The target was a restriction endonuclease from Actinomycetes, or possibly a single domain of one. Its binding site was a mostly helical surface on which small nonpolar side chains lay among acidic and basic ones.

Target sequence: MPQDTVPVSASAGQSPADIETMRAVVRIVLAEDSLPPGMGEVETLLAQMRGHMQLLIPDIEQAAERLPHDDVPRYCALACVGEARAKLSANASRAVDLEYAGKLARSLRALCDHYENLGGPAQ

The starting design was a minibinder of 75 residues: GAEEFLATFRGIFDILIKQDPVSDRDIAQFLWNVFEPDFDDDPGLSKRQAEKFKEELKERGVEVTDEIWEKALAN

This is the structural model for those sequences.
């Protein structure tokens, strides 16, 4: 994909993962400070969360690979990745509703927590 | 699924309890992650397993503070 088709590269100094943007989506879906999203918004929020999870999972796995094989946070992060992948691949039929969106948001929140706990982007 | 989750966390617990001393950070990580999965066919599974692990830690003399436990429940 050339620069013209790289959607976020137009700005200088991009970051690999924007955790704050991902957490903002989570807060909306879980209605922590606001009214719950309307049904039309749920589908868009689901797509956003799926994309965020797909971005984070490889970064978390890469960070985990650099940790000792007896490190508890390493295995906890990898277990979270496994559950997130299961949610993403379960399937074709997934319900587009607020209950499922809430489950996905909690999984994305956990992935964000693991990403930061393991040190964030590769140094 | 649920079966693989339980086997995975049993293995992580075995790693955790071999530490000397057992790290408070690692206890917090472990318990928060036991609560994270949501199994539609057994919604109480994660909580029951977390309570079992907390009891096993206490039997081994490993303290789980109320703050750690409450934070794990809030996930």
């Amino acid at each position: 994909m050339p620069q013209d088709t790289v959607p976020v590269s137009a700005s200088a100094g991009q970051s690999p993962a924007d955790i704050e943007t991902m957490r903002a989506v989570v807060r909306i879906v879980l209605a922590e400070d606001s009214l719950p999203p309307g049904m039309g918004e749920v589908e868009t929020l689901l797509a956003q969360m799926r994309g965020h999870m797909q971005l984070l999972i490889p970064d978390i796995e890469q960070a985990a690979e650099r940790l000792p094989h007896d490190d508890v946070p390493r295995y906890c992060a990898l277990a979270c990745v496994g559950e997130a992948r299961a949610k993403l691949s379960a399937n074709a039929s997934r319900a587009v509703d607020l209950e499922y969106a809430g489950k996905l948001a909690r999984s994305l929140r956990a992935l964000c927590d693991h990403y930061e706990n393991l040190g964030g982007p590769a140094q | 699924g649920a079966e693989e989750f339980l086997a995975t966390f049993r293995g992580i617990f075995d790693i955790l309890i071999k530490q000397d001393p057992v790290s408070d950070r690692d206890i917090a990580q472990f318990l928060w992650n036991v609560f994270e999965p949501d199994f539609d066919d057994d919604p109480g599974l994660s909580k029951r397993q977390a309570e079992k692990f907390k009891e096993e830690l206490k039997e081994r003399g490993v303290e789980v503070t109320d703050e750690i436990w409450e934070k794990a429940l809030a996930n």

All structures and changes in binding described here were predicted by computation, and none was confirmed by measurement.

In the starting model, the binder's first helix laid Thr8, Phe9, Ile12, Ile15 and Leu16 along the target's surface from Asp70 to Ala79. Its second helix presented Asp26, Gln29, Asn33 and Glu36, reaching from the target's Val72, Pro73 and Cys76 across to Ala110, His114 and Asn117. In the following binder loop, Pro37 rested on the target's Glu83, while Asp38 and Asp40 paired with its Lys103. Each variant was built from and compared with the best design so far, called the reference.

Variant Asp26→Val/Phe30→Trp showed a predicted loss in affinity. Both positions lay on the binder's second helix, where Asp26 sat against the target's Val72 and Phe30 only grazed Val72 and Cys76. The variant could not be placed reliably on the target, so the loss of the carboxylate and the bulk of the indole both remained possible causes.

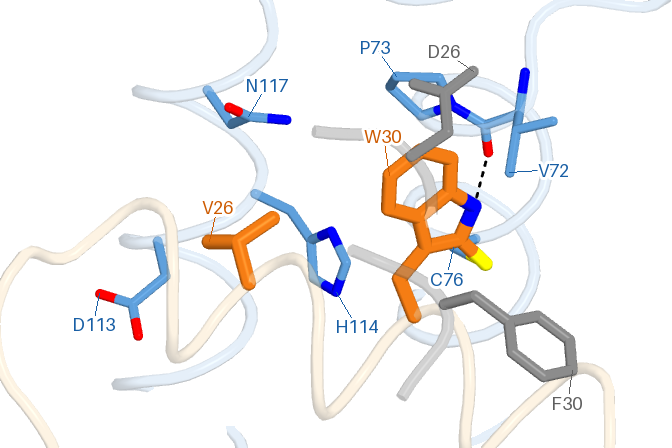
Asp26→Val/Phe30→Trp near the target's Val72, Pro73 and Cys76, with old side chains in gray, new ones in orange and target residues in blue. Throughout, dashed lines are the polar contacts of just the one model drawn; some don't hold up in repeat predictions, and the text doesn't count them.

Modeling suggested that, upon Ile12→Asn, the binder lost affinity for the target. Ile12, on the first helix, had nestled against the target's Tyr75 and Cys76, and with asparagine no dependable complex emerged. An amide is costly to bury without hydrogen-bond partners, which probably made it a poor match for this nonpolar patch.

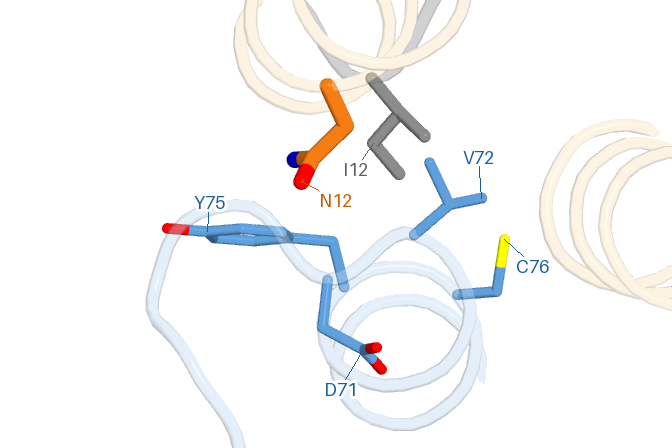
Ile12→Asn, overlaid on the reference pose beside the target's Val72, Tyr75 and Cys76.

With Trp32→Gln in place, the binder was predicted to bind more tightly, and this variant became the reference. Neither side chain at this second-helix position held a steady contact with the target, and the binder's Glu36 lost its packing against the target's Ala110. The contacts therefore did not explain the gain, although glutamine may suit a position outside the packed interface better than a large aromatic ring.

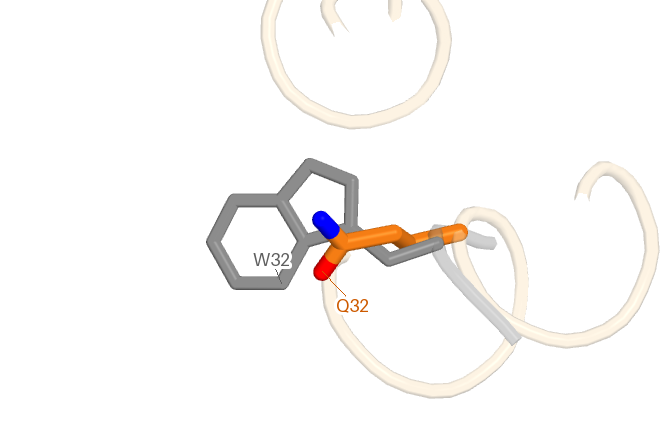
Trp32→Gln, with no target residue near enough to be drawn.

The Phe9→Met/Ile12→Glu variant, built from the new reference, was computed to be much the weaker binder. On the first helix, Phe9 had covered the target's Ala79 and Ile12 its Tyr75 and Cys76, but the variant had no well-defined binding mode. A carboxylate facing that nonpolar surface was the likelier problem, though the methionine could have contributed.

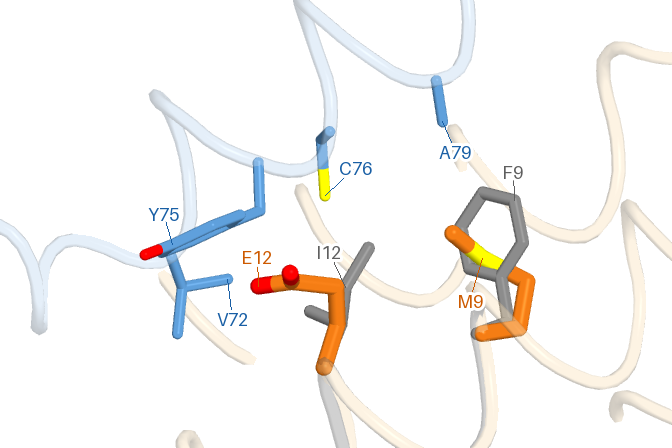
Phe9→Met/Ile12→Glu, superimposed on the reference pose near the target's Tyr75, Cys76 and Ala79.

For variant Leu16→Ala, the prediction was a large loss in affinity. Leu16 had extended from the first helix to the target's Val72, and trimming it to a methyl group left the binder's placement uncertain. Since alanine is readily accommodated in helices, the loss of hydrophobic packing was the simplest reading.

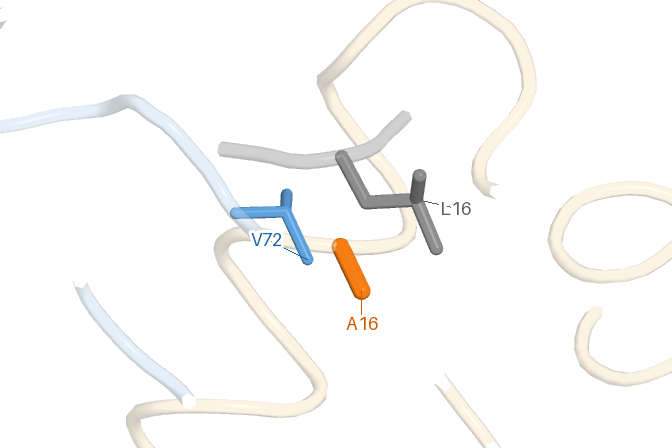
Leu16→Ala opposite the target's Val72.

Upon Arg25→Lys/Phe30→Ala, the binder lost affinity in the model. On the second helix, neither arginine nor lysine at position 25 engaged the target steadily, and both phenylalanine and alanine at position 30 merely brushed its Cys76. Elsewhere, the binder's Thr8 settled against the target's Tyr75 and Ala79, while Asp26 came away from the target's Pro73. Removing the ring may have altered how the helices sat, but the two mutations were not separated.

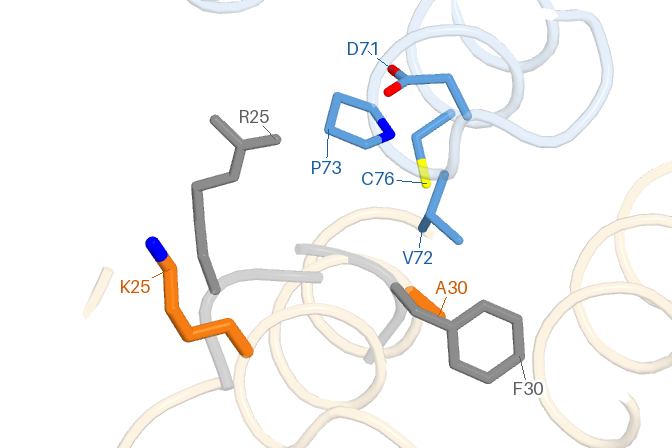
Arg25→Lys/Phe30→Ala with the target's Val72, Pro73 and Cys76.

Once Glu36→Gln was introduced, the binder was expected to hold the target more tightly, and the mutation was carried forward alongside Gln32. The glutamate, on the second helix, had made only glancing contact with the target's Arg106. Glutamine formed a hydrogen bond to that residue's backbone and packed against the target's Ala110, although the binder's Asp26 and Gln29 lost contact with Pro73 and Cys76, respectively. An amide can donate hydrogen bonds where a carboxylate cannot, and it may also have been more comfortable near the target's Asp113.

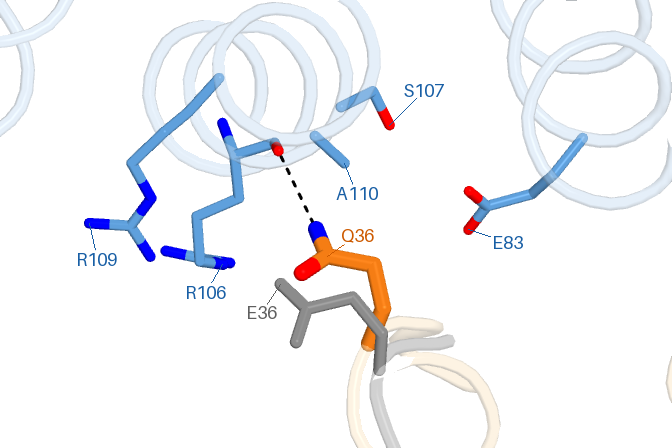
Glu36→Gln among the target's Arg106, Arg109 and Ala110.

Built from that reference, Asp26→Ile/Asp38→Ile was predicted to be a far weaker binder. Asp26 had rested on the target's Val72, while Asp38, in the binder's loop, lay against the target's Lys103 and formed a salt bridge with Arg106. No trustworthy pose was obtained for the variant. Isoleucine could not have kept the salt bridge, but the change on the helix may have mattered just as much.

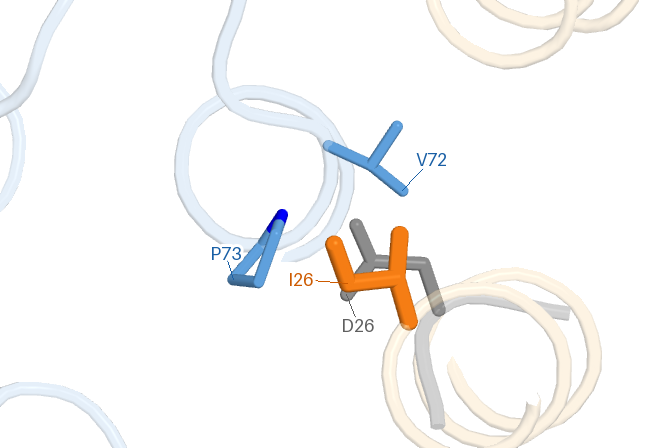
Asp26→Ile, laid onto the reference pose next to the target's Val72 and Pro73.

Variant Asp26→Gly also gave a large computed loss in affinity. It removed the side chain that had met the target's Val72, and the complex became poorly defined. Glycine offers little packing surface and tends to destabilize helices. Valine and isoleucine had appeared here only in unfavorable pairs, so there was no sign that a nonpolar residue could do the aspartate's job either.

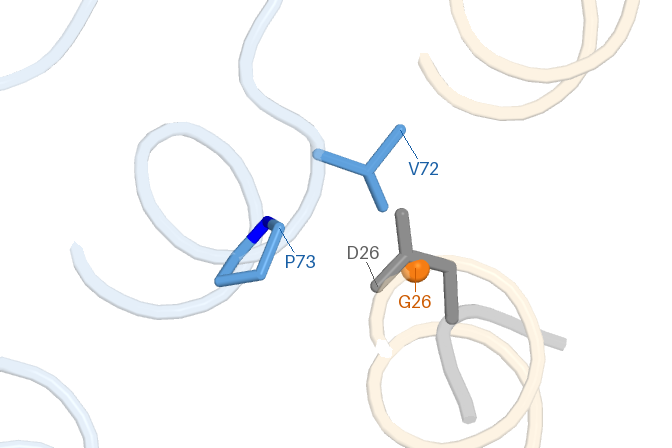
Asp26→Gly beside the target's Val72 and Pro73.

Modeling indicated that, upon Asn33→Asp/Asp40→Met, the binder roughly retained its affinity, and the reference was left unchanged. On the second helix, Asp33 kept the hydrogen bond to the target's His114 but lost the packing against Cys76. In the loop, methionine gave up the salt bridge to the target's Lys103, while also removing a negative charge from beside its Glu99. Several neighboring packing contacts were exchanged as well, so gains and losses may have cancelled.

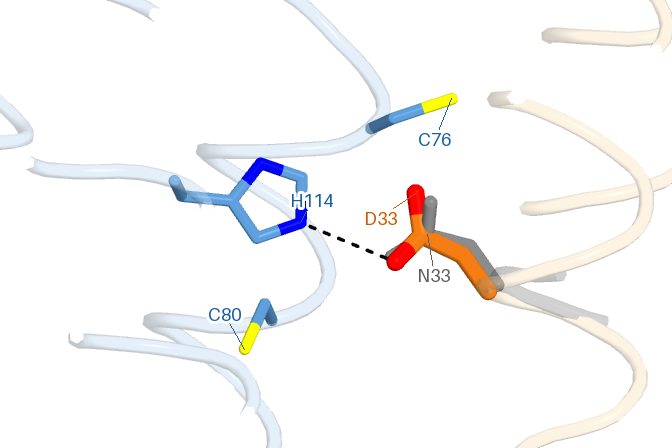
Asn33→Asp near the target's Cys76, Cys80 and His114.

With Gln32→His, the binder was predicted to bind far more loosely. Gln32 had only skimmed the target's Asp113, and histidine made no lasting contact. However, one helical turn away, the binder's Gln36 lost both its hydrogen bond to the target's Arg106 backbone and its packing against Ala110. Glutamine had now outperformed both tryptophan and histidine, suggesting that a flexible amide suited this position better than a ring, perhaps through effects on its neighbors.

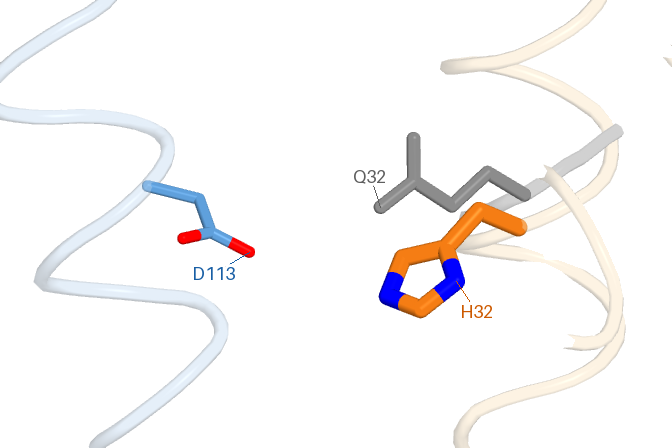
Gln32→His and the target's Asp113.

The Ile12→Arg variant was modeled as much weaker than the reference. In place of the compact hydrocarbon against the target's Tyr75 and Cys76, it carried a long, charged side chain, and it could not be docked with confidence. Together with the asparagine and glutamate variants, this pointed to a need for nonpolar packing at position 12.

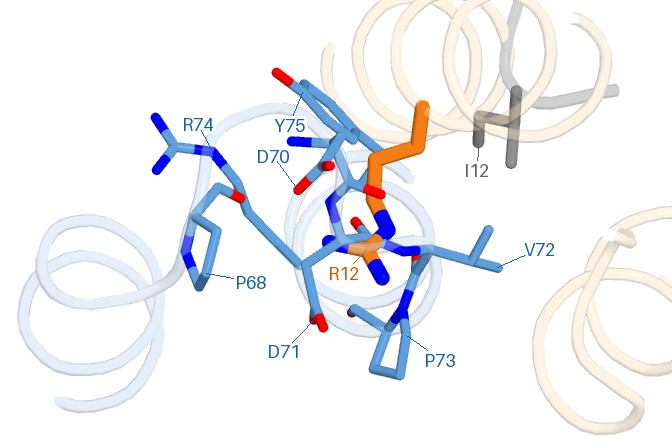
Ile12→Arg, overlaid on the reference pose near the target's Asp70, Val72 and Tyr75.

Variant Ile15→Lys/Arg25→Ser brought a steep drop in predicted affinity. Ile15, on the first helix, had lain against the target's Asp70 and Tyr75, whereas Arg25 scarcely reached its Asn117. Lysine might seem a natural partner for Asp70, but no reliable complex supported such a pairing. Lost packing against the tyrosine was a plausible cause, though the serine could not be excluded.

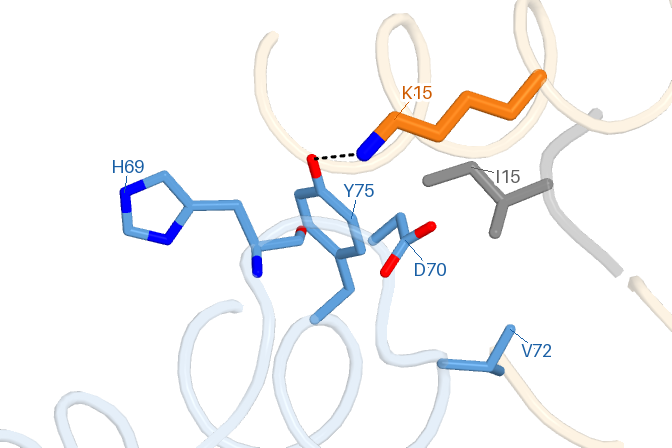
Ile15→Lys facing the target's Asp70 and Tyr75.

The calculations suggested that, upon Asp38→Leu/Asp40→Pro, the binder lost much of its affinity. These loop aspartates had formed salt bridges with the target's Arg106 and Lys103, respectively, and without them the binding mode was unresolved. Because Asp40 had been replaced in an earlier pair at little net cost, suspicion fell on the loss of Asp38 or on proline's restriction of the backbone.

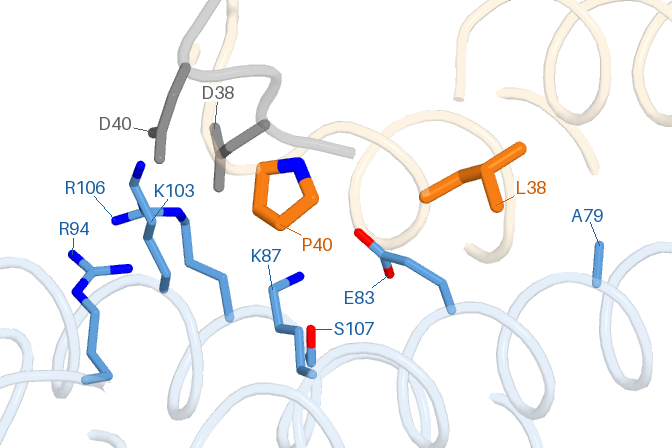
Asp38→Leu/Asp40→Pro, superimposed on the reference pose near the target's Glu83, Lys87, Lys103 and Arg106.

Once Gln29→Ile/Pro37→Thr was introduced, the binder was predicted to bind far more tightly, and this variant became the reference. On the second helix, Gln29 had packed only against the target's Pro73, whereas isoleucine also reached Cys76 and Asn117. In the loop, threonine touched the target's Glu83 more lightly than proline had. A branched hydrocarbon fitting against Pro73 and Cys76 was an attractive explanation, but a freer loop could also have helped, and neither mutation was tested alone.

The wider interface shifted too. The binder's Phe5 met the target's Glu83, Arg25 hydrogen-bonded to the backbone of its Asn117, and Asp26 regained its Pro73. In exchange, the binder's Phe9 left the target's Ala79, while Asn33 and Gln36 lost their respective hydrogen bonds to its His114 and Arg106.

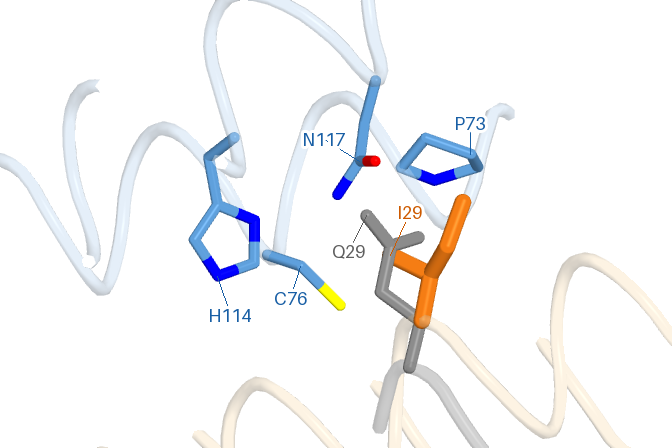
Gln29→Ile among the target's Pro73, Cys76, His114 and Asn117.

The Gln36→Arg variant, built from this reference, was computed to be the weaker binder. By then Gln36 packed against the target's Ala110 and hydrogen-bonded to Asp113 and His114. Arginine traded those contacts for a salt bridge with Asp113 and brought its positive charge close to the target's Arg109. As with glutamate earlier, a charged residue seemed less suited than a neutral amide to this patch of mixed charge.

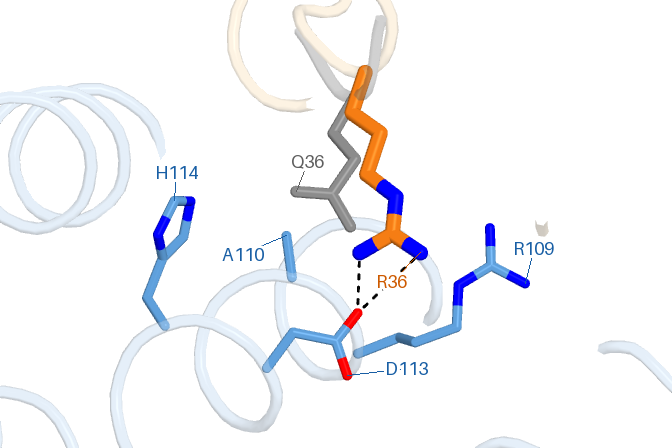
Gln36→Arg beside the target's Arg109, Ala110, Asp113 and His114.

Variant Phe30→Tyr showed essentially no change in predicted affinity and was not carried forward. Both rings packed from the second helix against the target's Cys76, so the added hydroxyl appeared to be tolerated without contributing anything.

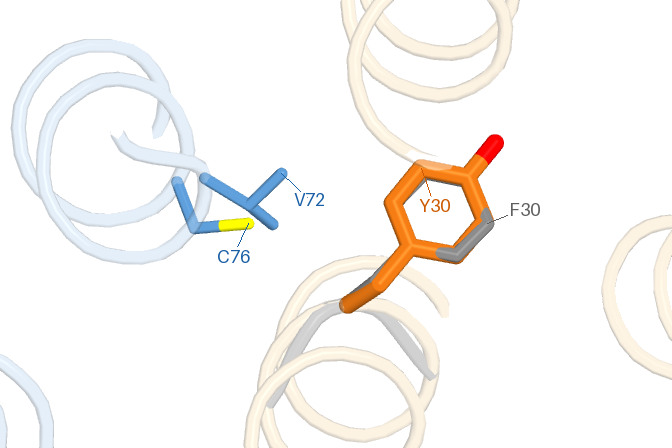
Phe30→Tyr next to the target's Val72 and Cys76.

The best design overall carried Gln29→Ile/Trp32→Gln/Glu36→Gln/Pro37→Thr. Its interface was modeled with confidence, and it was predicted to bind far better than the starting design.

Final sequence: GAEEFLATFRGIFDILIKQDPVSDRDIAIFLQNVFQTDFDDDPGLSKRQAEKFKEELKERGVEVTDEIWEKALAN

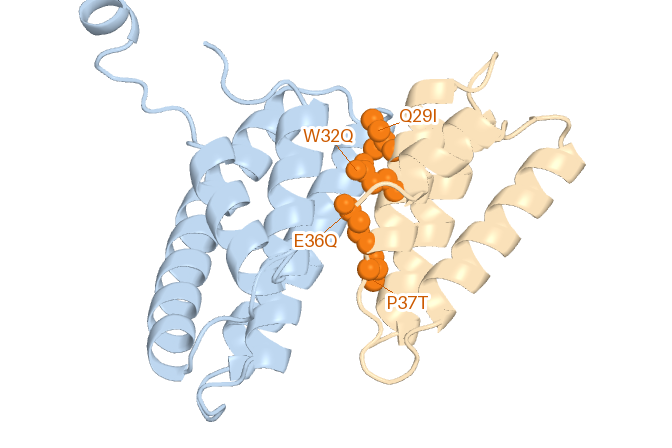
The final complex, with the target in pale blue, the binder in pale orange and the side chains that differ from the start as orange spheres.

Against this target, the predictions favored a nonpolar center covering its Val72, Pro73, Tyr75 and Cys76. The binder supplied this through Ile12, Ile15 and Leu16 on the first helix, and through Ile29 and a phenylalanine or tyrosine at position 30 on the second, with Asp26 retained alongside. Ile29 was supported only in combination with Thr37. Toward the target's Ala110, Asp113, His114 and Asn117, the models preferred neutral glutamines at binder positions 32 and 36, with a short polar residue at 33. In the loop, they favored keeping Asp38 near the target's basic residues, where it finally paired with Lys87, while the salt bridge from Asp40 appeared more dispensable. They argued against polar or charged residues at position 12, truncation at 16 or 26, rings at 32, either charge at 36, and exchanging the two loop aspartates for leucine and proline.